Q: What is the target, and where does the binder sit?

A: It is a carrier domain-containing protein from Saccharopolyspora. The binder, a nanobody, is modelled against a largely helical surface that mixes hydrophobic and charged side chains. All structures are computed, and each effect comes from a model's rating of the interface rather than from measurement.

Q: These are the sequences, numbered sequentially rather than by an antibody scheme.

Target: MTEDLESVLLALWRETLSHDDLDADSNFFVHGGHSLLGLVMLERVQELTGADLPLADLFECPTPARLGERVRAATADDPAPAPDSPC

Starting nanobody: QVQLVESGGGLVQAGASLRLSCAASGSIKYFKIYTMGWYRQAPGKQRELVAAIRSRDGSTNYADSVKGRFTISRDRAKNMVYLQMNSLKPEDTAVYYCNFSISTPSVTFDSWGQGTQVTVSS

What does Y30F+F31L do in CDR1?

A: It gives a poorer predicted binder, so the start remains the current lead. The binder's Tyr30 lies against target Leu5 and Arg72, and its Phe31 against target Asp4, Leu5 and Val8. After the swaps there is no reliable pose, so contacts cannot explain the drop.

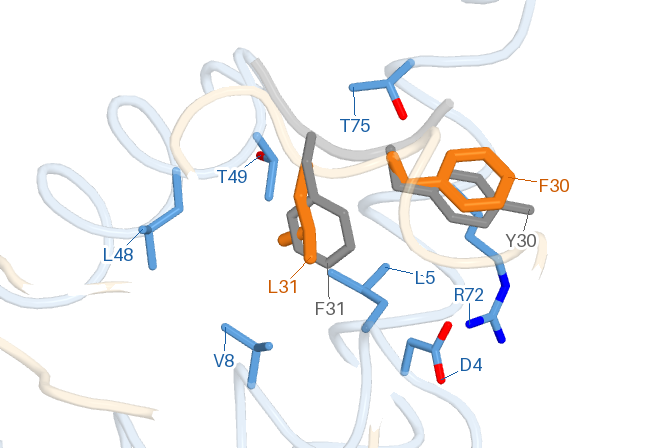
Y30F+F31L near target Asp4, Leu5, Val8 and Arg72, with old side chains gray, new ones orange and target residues blue. These views use one predicted model apiece and draw its polar contacts as dashes; the text follows the consensus of the predictions, so the two can differ.

Q: And Y30W+F31P?

A: Computed binding goes down, and the pair is dropped. Tryptophan adds bulk and proline constrains the backbone, but with the placement again uncertain, neither can be singled out.

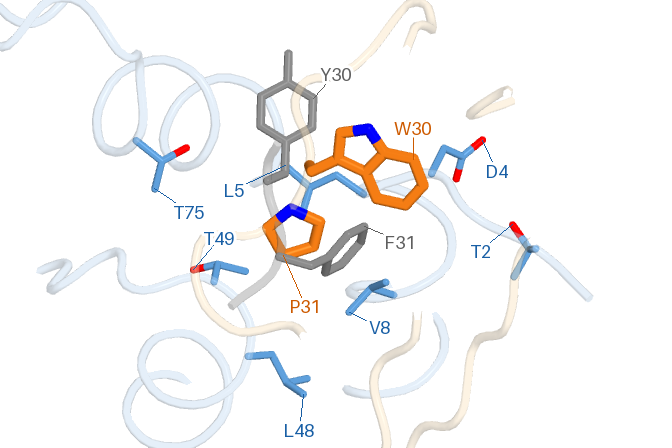
Y30W+F31P near target Asp4, Leu5 and Val8.

Q: What about T104Y, in CDR3?

A: This is a better predicted binder and becomes the current lead. Threonine only grazes target Leu48, whereas tyrosine rests on it and hydrogen-bonds to target Glu47. A long ring with a polar tip seems to suit this pairing of a hydrophobic residue and an acid.

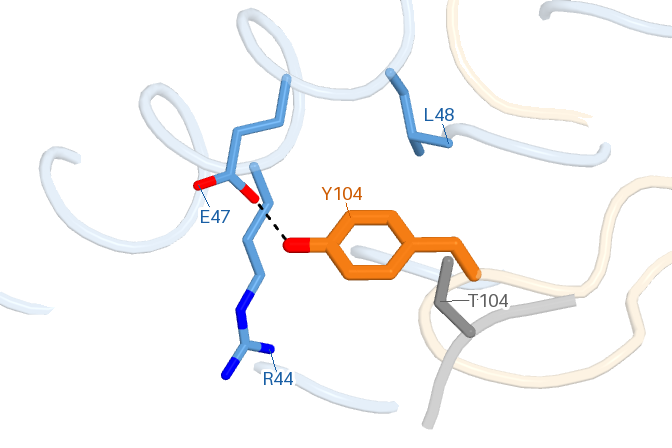
T104Y with target Arg44, Glu47 and Leu48.

Q: The next step is S106G+F109M, also in CDR3.

A: Computed binding rises sharply, and both swaps carry forward. The binder's Ser106 has no stable contact at this stage, and glycine just brushes target Ala11 and Glu15. Methionine sits against target Asp4, as phenylalanine did, while binder Tyr30 loses touch with target Thr2. Glycine may let the loop settle closer, but the contacts hardly explain the gain, and neither swap can take sole credit.

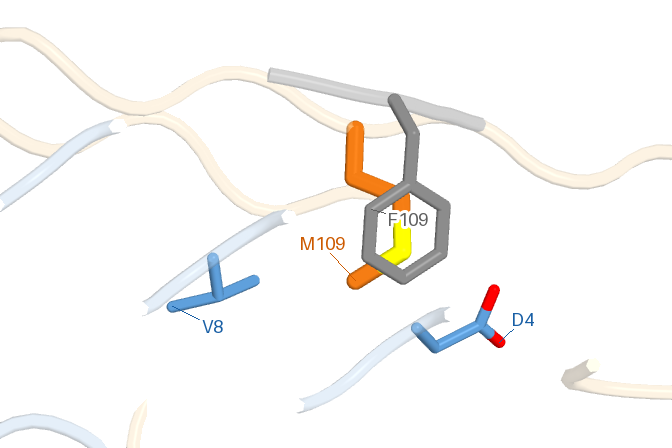
F109M with target Asp4 and Val8.

Q: How does Y30V fare?

A: It is a poorer predicted binder than the current lead and is set aside. Valine still meets target Leu5 but no longer Arg72, probably because it is too short to span them. Binder Ser27 also stops resting on target Asp4, and binder Tyr104 on target Leu12.

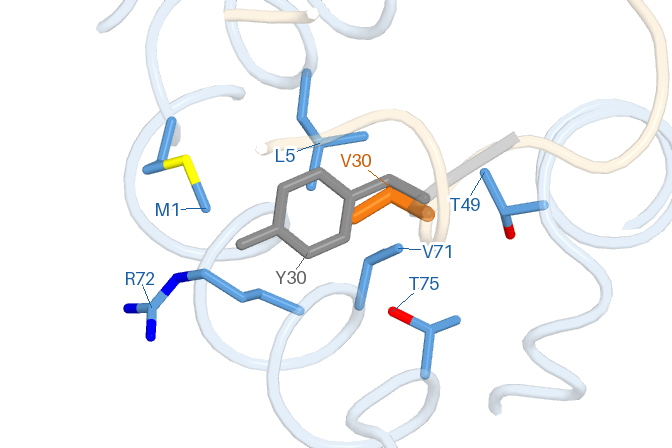
Y30V with target Leu5 and Arg72.

Q: And S27G+Y30A, both in CDR1?

A: Computed binding falls steeply, so the current lead stands. Glycine gives up serine's hydrogen bond and packing with target Asp4, while alanine only skims target Leu5 and loses Arg72. New contacts, including a salt bridge from binder Lys29 to target Asp77, apparently cannot compensate for trimming both side chains.

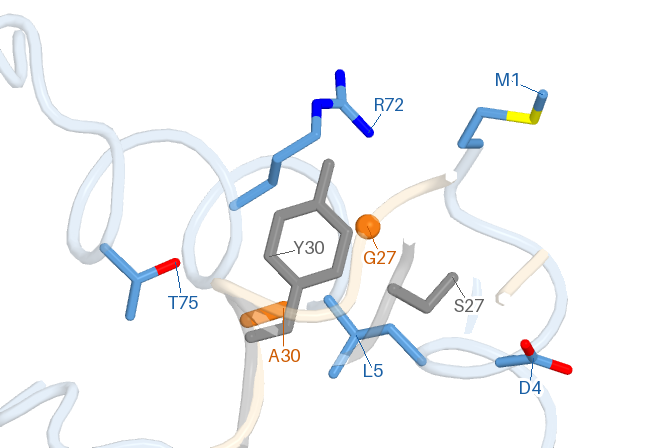
S27G+Y30A with target Asp4, Leu5 and Arg72.

Q: What happens with I33L, further along CDR1?

A: Computed binding goes up, making this the current lead. Isoleucine lies against target Glu47 and Leu48. Leucine keeps the Leu48 contact and forms a backbone-to-backbone hydrogen bond with it. Moving the side chain's branch away from the backbone may let the chains approach more comfortably.

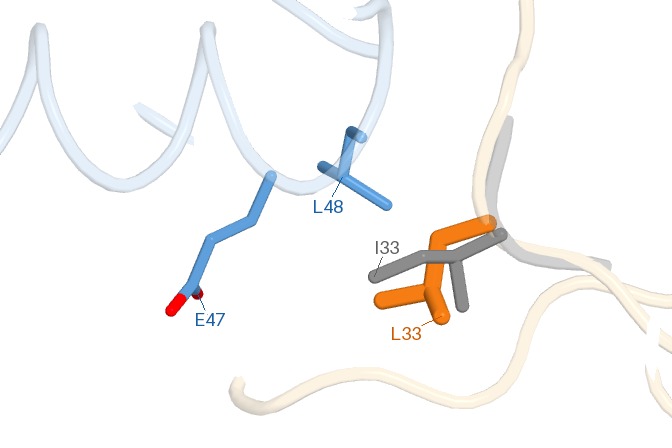
I33L with target Glu47 and Leu48.

Q: What does Y104L do?

A: It makes a much poorer predicted binder and is not kept. In the current lead, binder Tyr104 spreads across target Leu12, Arg44, Glu47 and Leu48 and hydrogen-bonds to Glu47. Leucine retains only Leu48, suggesting that hydrophobicity cannot replace the ring's reach and hydroxyl.

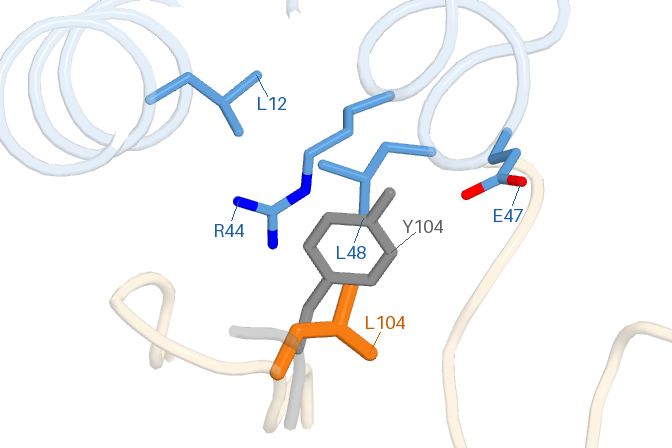
Y104L with target Leu12, Arg44, Glu47 and Leu48.

Q: Next comes Y30L+G106S.

A: Computed binding drops a long way, and the current lead stays. Leucine trades target Leu5 and Arg72 for Met1. Serine gains a hydrogen bond to target Glu15, but binder Val2 loses its backbone bond to target Asp4, and binder Tyr104 leaves target Leu12. Either swap could be responsible, and a new hydrogen bond is no guarantee of improvement.

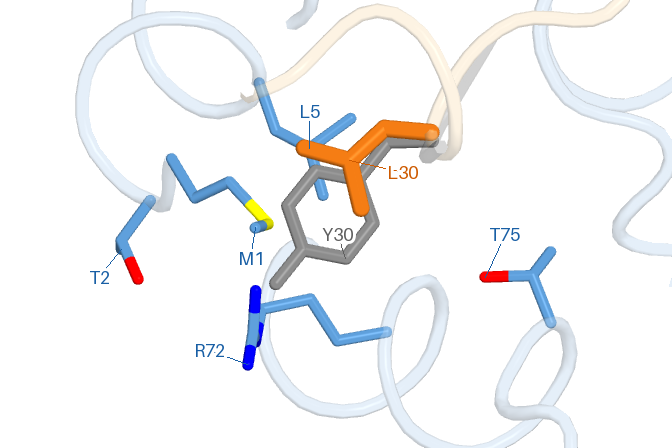
Y30L with target Met1, Leu5 and Arg72.

Q: And F31Y?

A: Computed binding is essentially unchanged, so Phe31 stays. Tyrosine keeps the packing on target Leu5 and Val8 and hydrogen-bonds to target Asp4 and the Leu5 backbone. Meanwhile, binder Val2 loses its bond to Asp4, and binder Ser27 its packing there. The gains and losses may simply cancel.

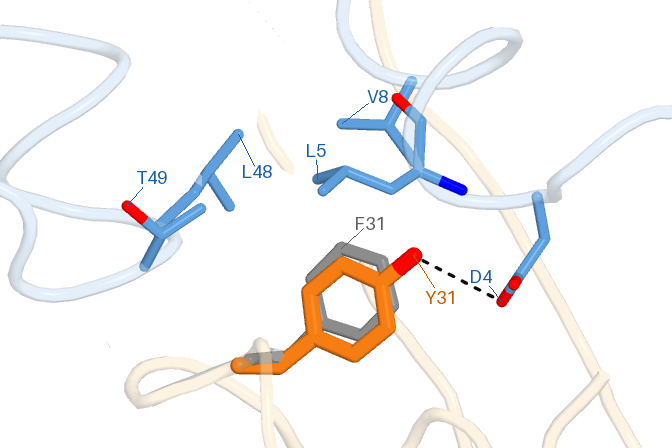
F31Y with target Asp4, Leu5 and Val8.

Q: What about G106K?

A: The result is a far poorer predicted binder, which is discarded. Lysine leans on target Glu15, which glycine only brushes, but forms no salt bridge despite the opposite charges. Binder Tyr104 loses target Leu12, hinting that the added bulk nudges the loop out of place.

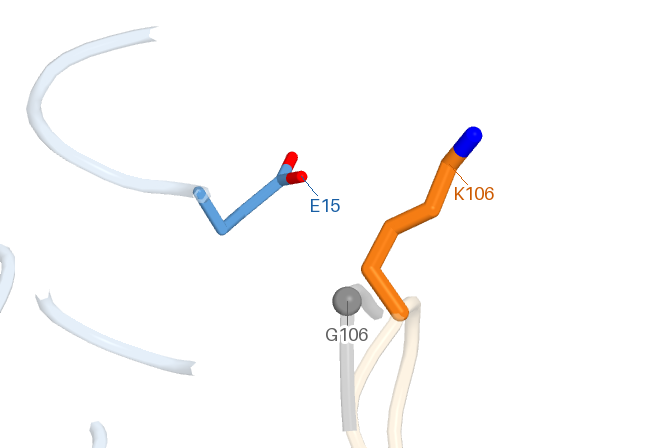
G106K with target Glu15.

Q: How does Y30M compare?

A: Computed binding declines, so tyrosine stays. Methionine reaches target Arg72 but exchanges Leu5 for Met1. Valine keeps the opposite partner and also falls short, which suggests that tyrosine's value lies in covering Leu5 and Arg72 together.

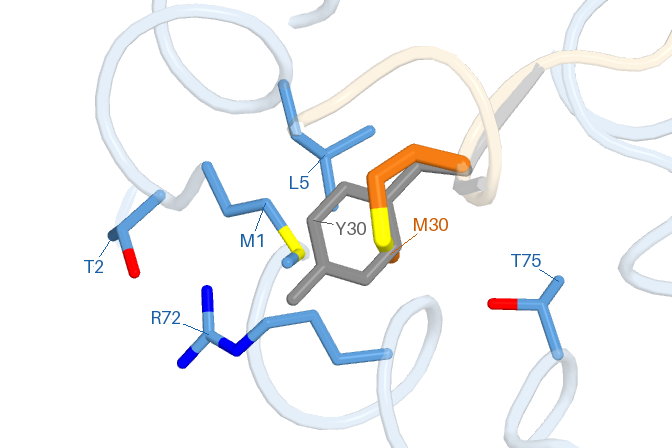
Y30M with target Met1, Leu5 and Arg72.

Q: And F31L by itself?

A: It is a much poorer predicted binder, leaving the current lead in place. Phenylalanine covers target Asp4, Leu5 and Val8, while leucine makes only glancing contact with target Val8, Leu48 and Thr49. Since tyrosine is tolerated here, a broad aromatic ring appears to be what matters.

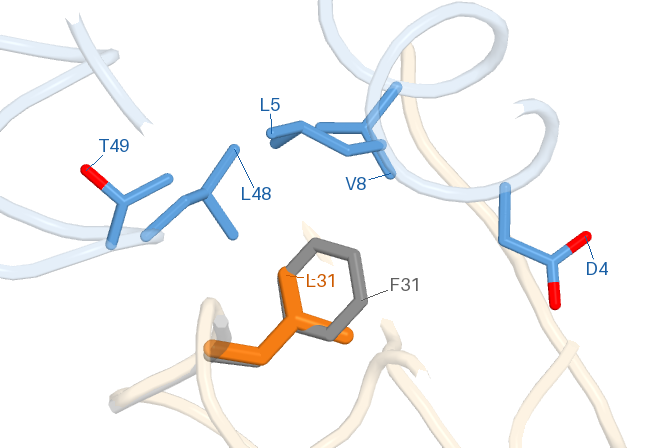
F31L with target Asp4, Leu5, Val8, Leu48 and Thr49.

Q: What follows from F31D+G106H?

A: Computed binding plunges, and neither swap is kept. Both new residues lack lasting contact, and the nanobody shifts. Its Lys29 now meets target Thr75, while its Gln1, Val2 and Ser27 lose their hydrogen bonds to target Asp4. Aspartate plausibly fits badly on a hydrophobic patch beside another acid, though histidine may contribute too.

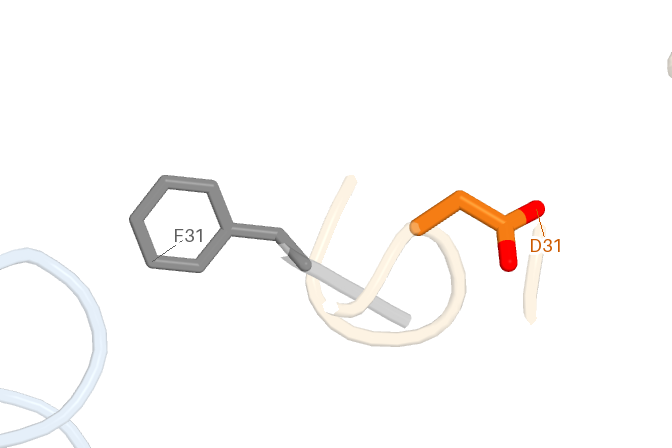
F31D, with the old binder laid onto the new pose and no target residue close enough to draw.

Q: What does Y104G do?

A: This too is a far poorer predicted binder, and it is dropped. Glycine loses tyrosine's whole footprint on target Leu12, Arg44, Glu47 and Leu48, hydrogen bond included. As with leucine, the result points to the ring as an anchor for CDR3.

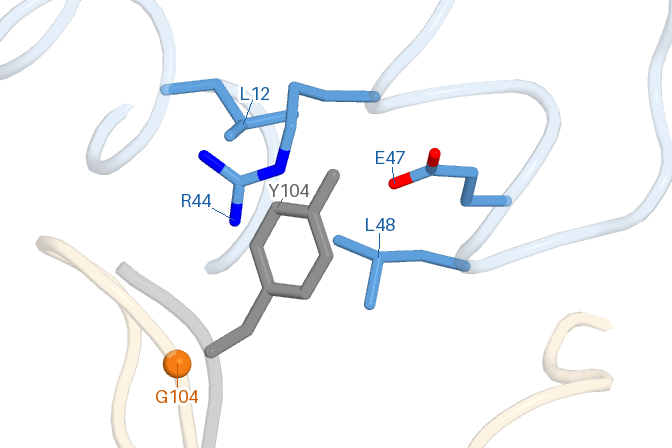
Y104G with target Leu12, Arg44, Glu47 and Leu48.

Q: And G106H alone?

A: Computed binding goes down heavily, so glycine stays. Histidine presses on target Glu15 more than glycine does, and no lost contact accounts for the fall. Taken with lysine, this suggests that the position has little room or needs glycine's backbone freedom.

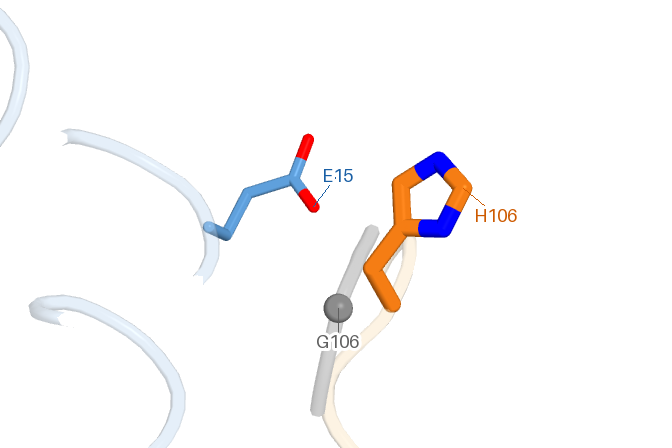
G106H with target Glu15.

Q: What about K32R+P105G, spanning CDR1 and CDR3?

A: The pair makes a poorer predicted binder and is not adopted. Arginine preserves lysine's backbone bond to target Leu48 and contact with Thr49, adding Gly50. Glycine, like proline, only skims the target. Binder Arg56 gains a salt bridge to target Glu47, but binder Tyr104 loses its bond to Glu47 and its contact with target Leu12. Proline may help hold that tyrosine in position, although this step cannot separate the swaps.

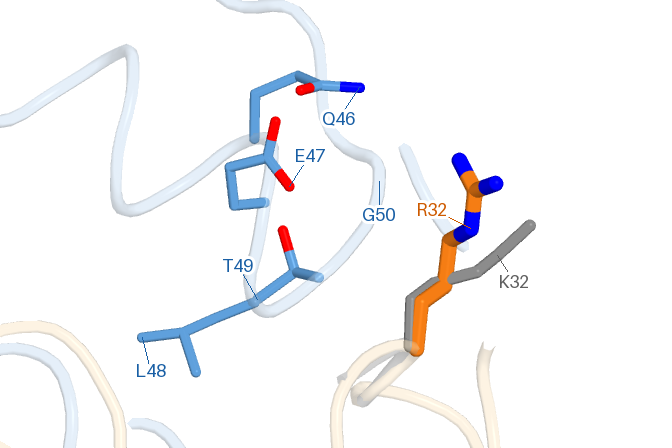
K32R with target Leu48, Thr49 and Gly50.

Q: Which design is best overall?

A: The one carrying I33L+T104Y+S106G+F109M. It is a far better predicted binder than the start, with a confidently modelled interface.

Final nanobody: QVQLVESGGGLVQAGASLRLSCAASGSIKYFKLYTMGWYRQAPGKQRELVAAIRSRDGSTNYADSVKGRFTISRDRAKNMVYLQMNSLKPEDTAVYYCNFSISYPGVTMDSWGQGTQVTVSS

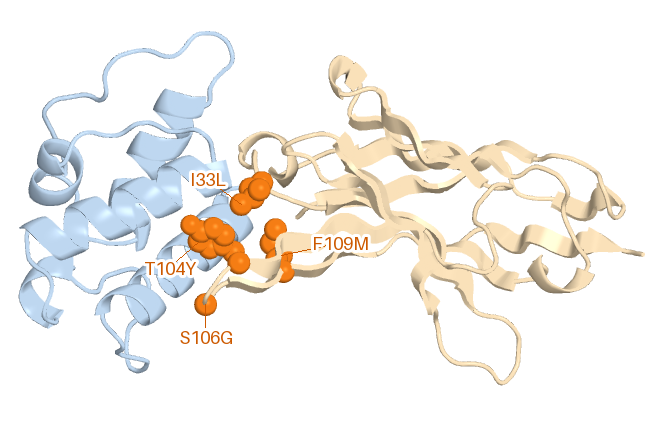
The final complex, with the target pale blue, the binder pale orange and side chains that differ from the start as orange spheres.

Q: So what does this target want from a binder?

A: The predictions favor aromatic side chains at three binder positions: Tyr30 across target Leu5 and Arg72, phenylalanine or tyrosine at 31 over target Leu5 and Val8, and Tyr104 across target Leu12, Arg44 and Leu48, bonded to Glu47. They also favor leucine at 33, whose backbone joins that of binder Lys32 in bonding to target Leu48, and glycine at 106, introduced together with Met109.

In the final model, binder Gln1, Val2 and Ser27 hydrogen-bond to target Asp4, and binder Val107 covers target Val8, Ala11 and Leu12, though none of these is varied alone. The predictions argue against smaller or aliphatic replacements for the three rings, against bulk at 106, and against new polar contacts that come at the expense of existing packing.